The starting design was a 63-residue minibinder that laid two helices against a bacterial CoA-binding domain-containing protein.

Target sequence: MGKPTVAIIGASADRQKYGNKSVRAHLKQGYDVYPVHPTESSIEGLTAYPSLEQVPSKQLDRISVYVPPEVGIQLLEQIRNRGANEVWFNPGSESPDLLARAKELGLNVIQACSIIAIGESPSDHPE

Starting binder: MTLREQMIAIMDRYHRADIAASLEQGVRLAAAGLLTRRQIRAYQEMHEHMKRQYAAFKRKYLQ

Backbone model:
């Protein structure tokens, strides 16, 4: 009944970035979208949160990651603590060390483009 | 190495990683039978877009 939920780590106001295309694609598919960015307060008309800890949902269906693996590895405990049914590492966001650490923490890791997985295409969300 | 040069090297590395990953993910998932024809096409389009972004990056920063 309720809408599926997604937090997008590395969401961006820059429509050329995949973190932005992901916000738009998930909105189109009916998700409650929580953009996460350390300094942006608004992305595509949505409140953006500086951290996963400030996202108001208790548990998320999806966390989708668009930050480089050096940043992502520093966020893994926060991701674990927030909890999500799936943690998606989009192209360019993964590394062997990051993935090993994520699996060690018990995260349900998916290495794929989360936009394509929901039936959208990044090319349909232009700059 | 200057900070500017370090940032350019990091961006170059990320562009190349994006290109490699978009191809790898699409091929792996297609081989596993996990993608529709439309999704395969979407991965191909994303891969080509990332290559265009890298070409633009090289023109701007690596001349």
């Amino acid at each position: 009944m309720g809408k599926p939920t997604v937090a997008i780590i590395g969401a961006s106001a820059d429509r050329q970035k995949y973190g932005n295309k992901s916000v738009r694609a998930h909105l189109k598919q009916g998700y409650d979208v929580y953009p996460v960015h350390p300094t942006e307060s608004s992305i595509e008309g949505l409140t953006a949160y500086p951290s996963l800890e400030q996202v108001p949902s208790k548990q998320l269906d999806r966390i989708s990651v668009y930050v480089p693996p050096e940043v992502g590895i520093q966020l893994l405990e926060q991701i674990r603590n927030r909890g999500a049914n799936e943690v998606w590492f989009n192209p360019g966001s993964e590394s062997p060390d990051l993935l090993a650490r994520a699996k060690e923490l018990g995260l349900n890791v998916i290495q794929a483009c989360s936009i394509i997985a929901i039936g959208e295409s990044p090319s349909d969300h232009p700059e | 190495m200057t900070l500017r040069e370090q940032m350019i090297a990091i961006m170059d590395r990320y562009h190349r990683a994006d290109i490699a990953a978009s191809l790898e993910q699409g091929v792996r998932l297609a081989a596993a039978g996990l993608l529709t024809r439309r999704q395969i096409r979407a991965y191909q389009e994303m891969h080509e877009h990332m290559k265009r972004q890298y070409a633009a990056f090289k023109r701007k920063y690596l001349q």

Helix 1 ran along the target's loops around P68, P91 and A112, while helix 2 covered target Y18, C113 and I116. Every structure here was predicted, and every effect on binding was computed from those models rather than measured. Each round tested one or two swaps in the parent, the best design up to that point.

## Round 1: Q25L

Binder Q25, on helix 1, hydrogen-bonded to target E94 and the backbone of F89 and C113, and lay against P91 and A112. Leucine there was expected to hurt badly. The binder could no longer be placed reliably, probably because a hydrocarbon side chain cannot replace the amide's hydrogen bonds.

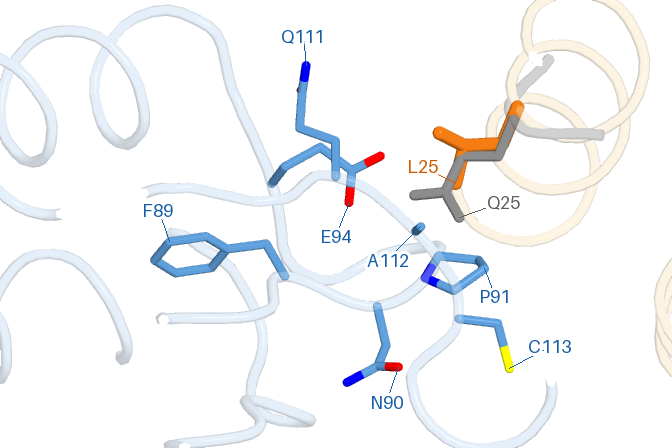
Q25L overlaid on the parent's pose, with the old side chain gray, the new one orange, and target residues including F89, E94 and C113 blue. Dashes in these pictures mark polar contacts in a single prediction; the description keeps to bonds found in a majority of the models.

## Round 2: S22A and R38T

Binder S22 on helix 1 grazed target P91, and R38 on helix 2 grazed target G119. Together, the swaps were expected to help greatly, and both were carried forward. A22 settled against target P91, which binder M46 left, while T38 made no lasting contact. A methyl group may suit the proline ring better than a hydroxyl, but neither swap was tested alone.

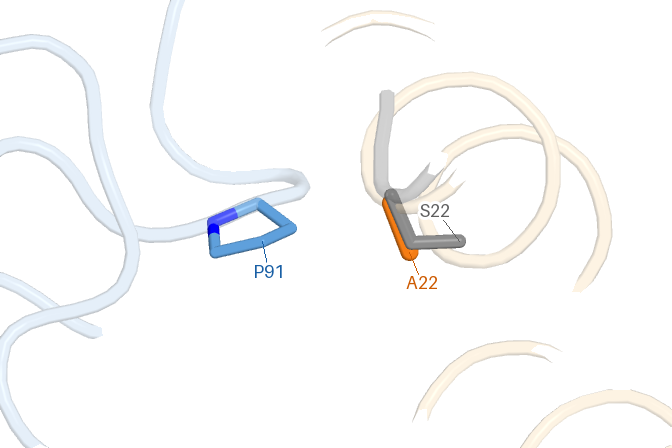
S22A beside target P91.

## Round 3: D18Q

On helix 1, D18 brushed target P91 and G92. Glutamine was expected to help, and this variant became the parent. Binder Q18 only skimmed those residues and target Y18. However, binder Y14 gained a hydrogen bond to the target's Y66 backbone and packing against V67 and G92, while binder Q25 lost its bonds to target F89 and E94. Removing a negative charge may have let the helix sit better against these loops.

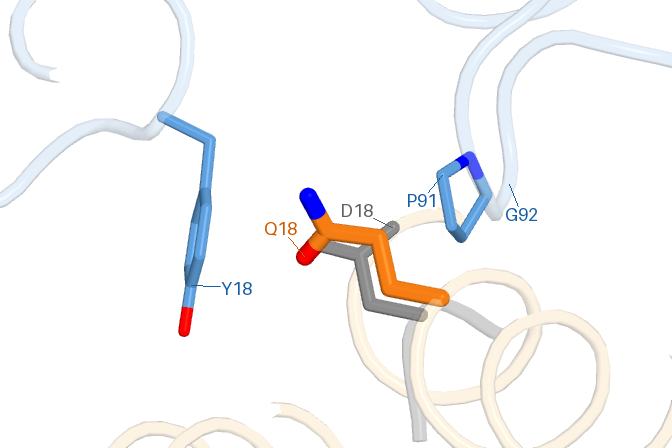
D18Q with target Y18, P91 and G92.

## Round 4: A21V and A42M

Binder A21 on helix 1 rested on target P91, and A42 on helix 2 on target I116. Enlarging both was expected to hurt, so the parent stayed. V21 additionally reached target E94, and M42 target E120 and S121. Greasy bulk beside acidic groups may have been unfavorable, though either swap could have been responsible.

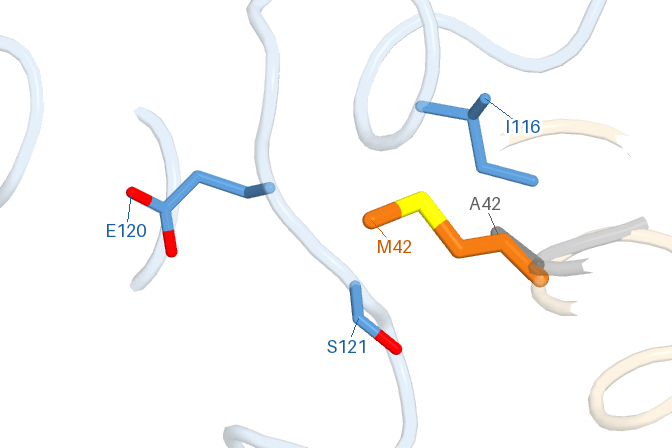
A42M near target I116, E120 and S121.

## Round 5: Q39V

From helix 2, Q39 leaned on target I116 and hydrogen-bonded to its backbone. The swap was expected to hurt severely. Valine kept the packing but lost the bond, a likely cause. Farther along the helix, H49 and Q53 also lost hydrogen bonds, to target Y18 and Q16 respectively.

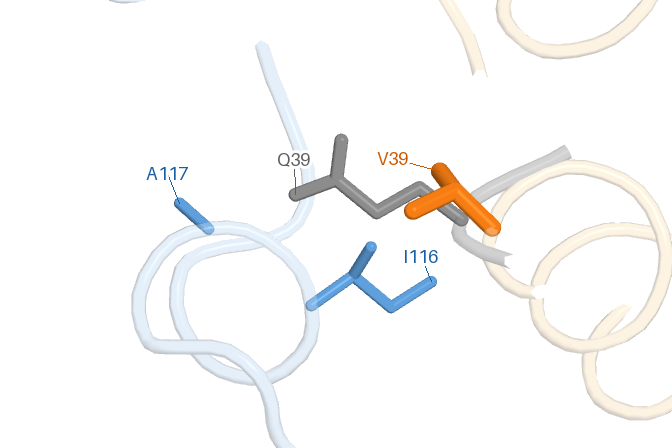
Q39V beside target I116 and A117.

## Round 6: Y14V and Q39M

Binder Y14 bonded to the target's Y66 backbone and covered V67, P68 and G92, while binder Q39 held target I116. This pair was expected to hurt greatly. No dependable binding arrangement emerged, plausibly because each helix gave up a hydrogen bond to the target's backbone.

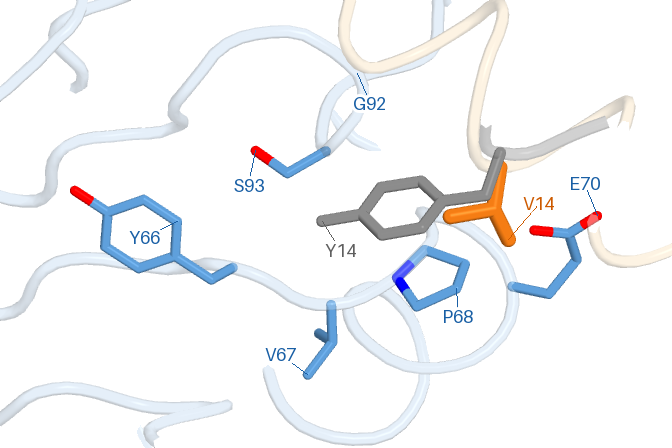
Y14V overlaid on the parent's pose, near target Y66, V67, P68 and G92.

## Round 7: M46K

M46, on helix 2, nestled among target Y18, C113 and P122. With lysine, the expected harm was large, and the binder's position became uncertain. Although similarly long and flexible, lysine probably paid heavily for bringing a charge into this nonpolar patch.

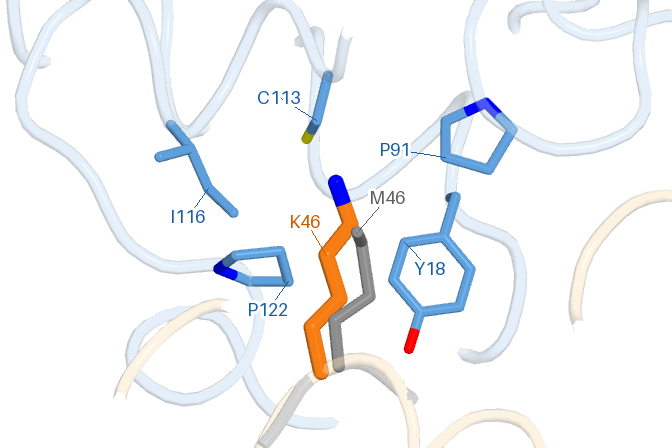
M46K overlaid on the parent's pose, among target Y18, C113 and P122.

## Round 8: A42S

Binder A42 touched target I116. Serine was expected to make little difference and was not kept. It retained that contact and added a hydrogen bond to target S121, which perhaps only repaid the cost of taking water away from the hydroxyl.

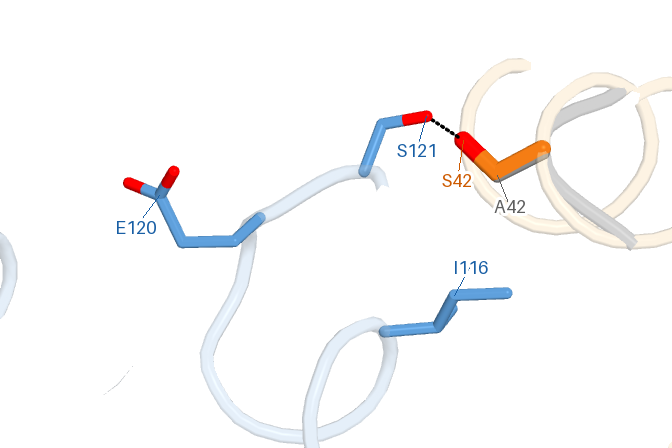
A42S with target I116, E120 and S121.

## Round 9: A17L and A22M

On helix 1, A17 lay against target G92, and A22 now only brushed target P91. The larger residues were expected to hurt. L17 reached target P69 as well as G92, and M22 pressed on target P91. These added contacts did not explain the setback, though one or both side chains may have crowded the loops.

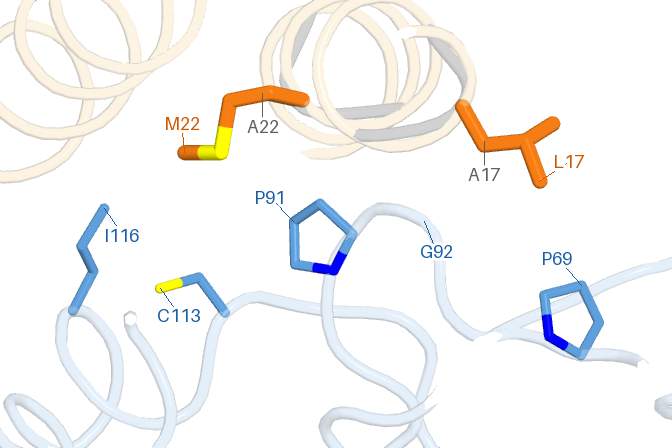
A17L and A22M near target P69, P91 and G92.

## Round 10: Q39W

Tryptophan replaced binder Q39, which contacted target I116 and bonded to its backbone. This was expected to hurt substantially, and the model found no convincing placement. As with valine and methionine, the amide was gone, suggesting that packing could not substitute for its hydrogen bond.

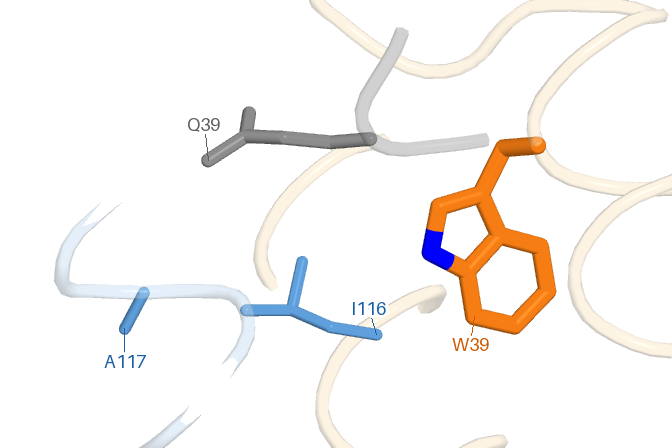
Q39W overlaid on the parent's pose, beside target I116 and A117.

## Round 11: A42N

Binder A42, resting on target I116, became asparagine. Predicted binding was essentially unchanged, and alanine stayed. N42 touched target I116 and S121, and binder M46 also reached I116. The position apparently accepted modest polar side chains without rewarding them.

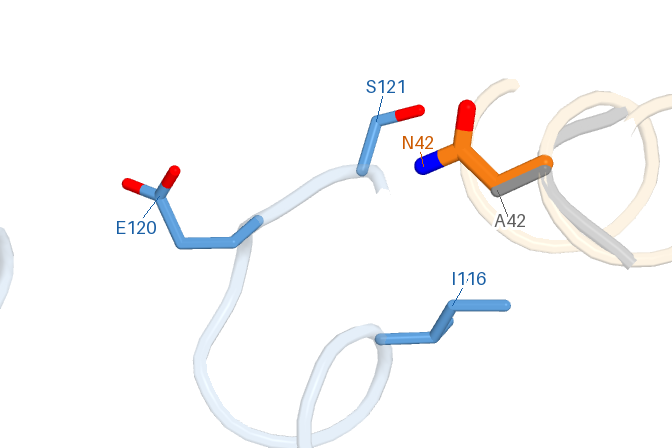
A42N near target I116, E120 and S121.

## Round 12: Y14L

The ring of binder Y14 spanned target V67, P68 and G92, with its hydroxyl bonded to the Y66 backbone. Leucine was expected to hurt sharply. No trustworthy complex was predicted, suggesting that hydrophobicity alone could not replace tyrosine's flat ring and polar tip.

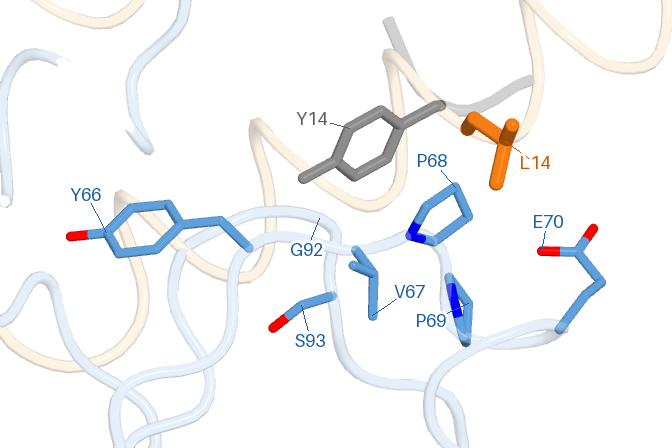
Y14L overlaid on the parent's pose, with target Y66, V67, P68 and G92.

## Round 13: Y43F

Y43, on helix 2, lay against target C113 and I116 and hydrogen-bonded to the C113 backbone. Removing its hydroxyl was expected to hurt. F43 kept only the I116 contact, so the hydroxyl probably both supplied a bond and positioned the ring.

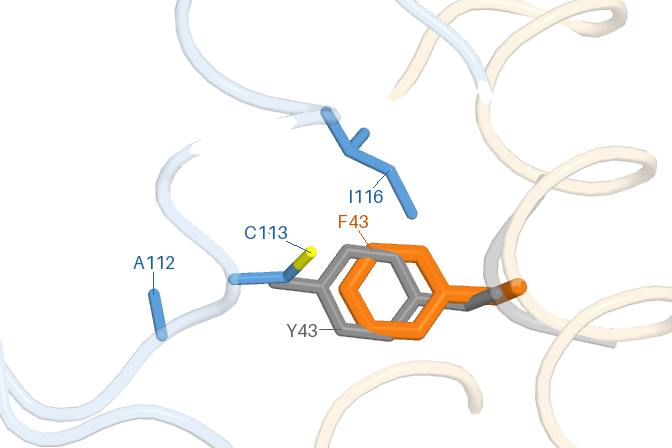
Y43F beside target A112, C113 and I116.

## Round 14: R28T

R28 reached from helix 1 to hydrogen-bond with the target's Q111 backbone. Threonine was expected neither to help nor to hurt, and the parent stood. T28 had no stable partner on the target, implying that the arginine's bond contributed little.

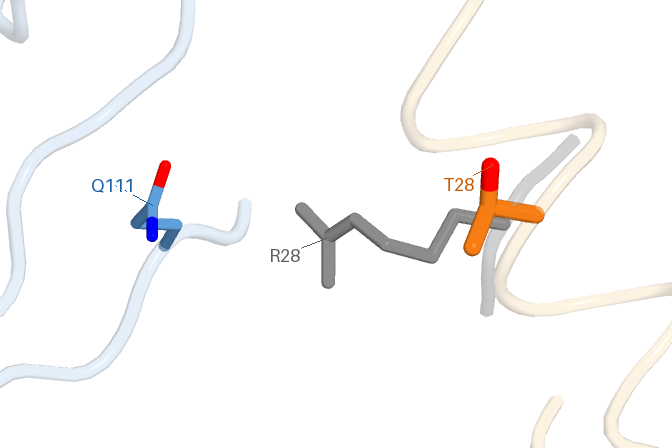
R28T near target Q111.

## Round 15: L29W and E45L

L29 on helix 1 skimmed target A112, and E45 on helix 2 hydrogen-bonded to target S123. The expected effect was neutral, and neither swap was kept. W29 covered target A112 and bonded to the Q111 backbone, while L45 merely grazed target S123. A gain may have offset a loss, or both may have mattered little.

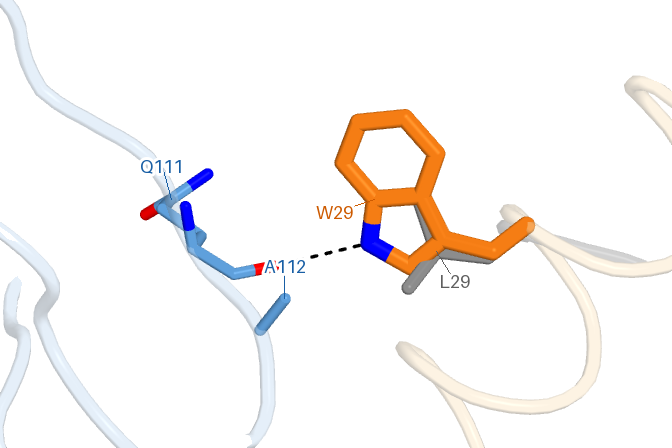
L29W with target Q111 and A112.

## Round 16: A17H and H49D

Binder A17 touched target G92, while H49 on helix 2 both rested on and hydrogen-bonded to target Y18. Binding was expected to stay about level, so the parent remained. H17 still met target G92 and D49 still bonded to target Y18, perhaps preserving enough of both roles.

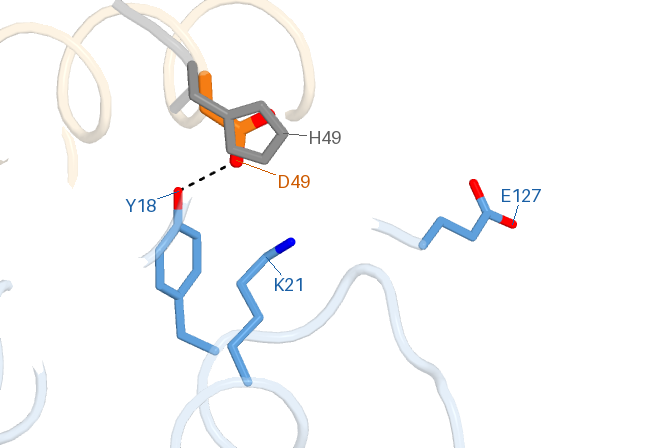
H49D near target Y18, K21 and E127.

## Round 17: Y14R and Q53R

Binder Y14 engaged target Y66, V67, P68 and G92, and Q53 on helix 2 bonded to the target's Q16 backbone. The two arginines were expected to hurt. R14 retained only target P68, and R53 scarcely reached target Q16. Binder R13 also lost its salt bridge to target E70, although binder Q25 regained its bonds to target F89 and E94. Losing tyrosine was a plausible cause, but Q53R may have contributed.

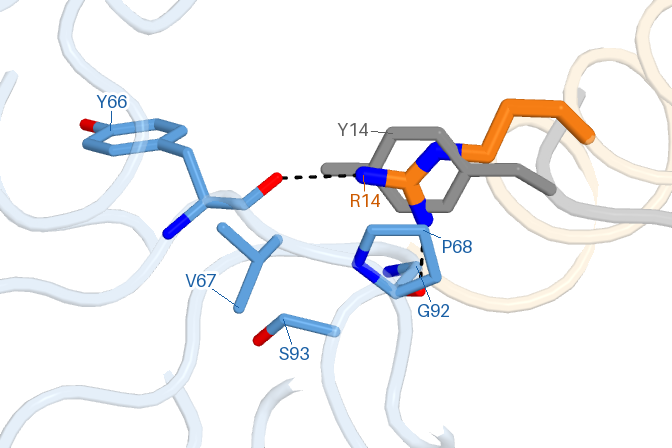
Y14R beside target Y66, V67, P68 and G92.

## What the predictions favored

The best design carried D18Q, S22A and R38T, which together were expected to help greatly relative to the start.

Final binder: MTLREQMIAIMDRYHRAQIAAALEQGVRLAAAGLLTRTQIRAYQEMHEHMKRQYAAFKRKYLQ

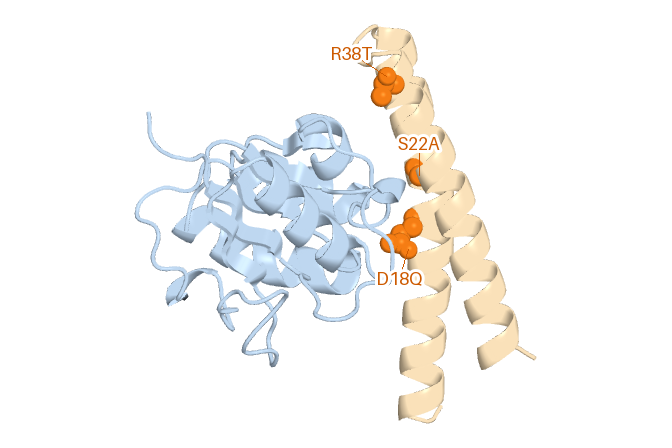
The final complex, with the target pale blue, the binder pale orange and the side chains changed from the start as orange spheres.

The predictions favored side chains that combined packing with hydrogen bonds to the target's backbone: binder Y14 to target Y66, Q25 and Y43 to target C113, and Q39 to target I116. They also favored nonpolar methionine at binder position 46, amid target Y18, C113 and P122. Facing the target's P91 loop, neutral glutamine was preferred to aspartate at binder position 18, and alanines appeared suitable at 21 and 22, though that evidence came from paired swaps. Binder positions 28 and 42 tolerated modest polar replacements.

The changes to avoid, by these predictions, were stripping the anchoring tyrosines and glutamines of their polar groups, putting a charge such as lysine's at position 46, and adding bulk merely to make more contacts.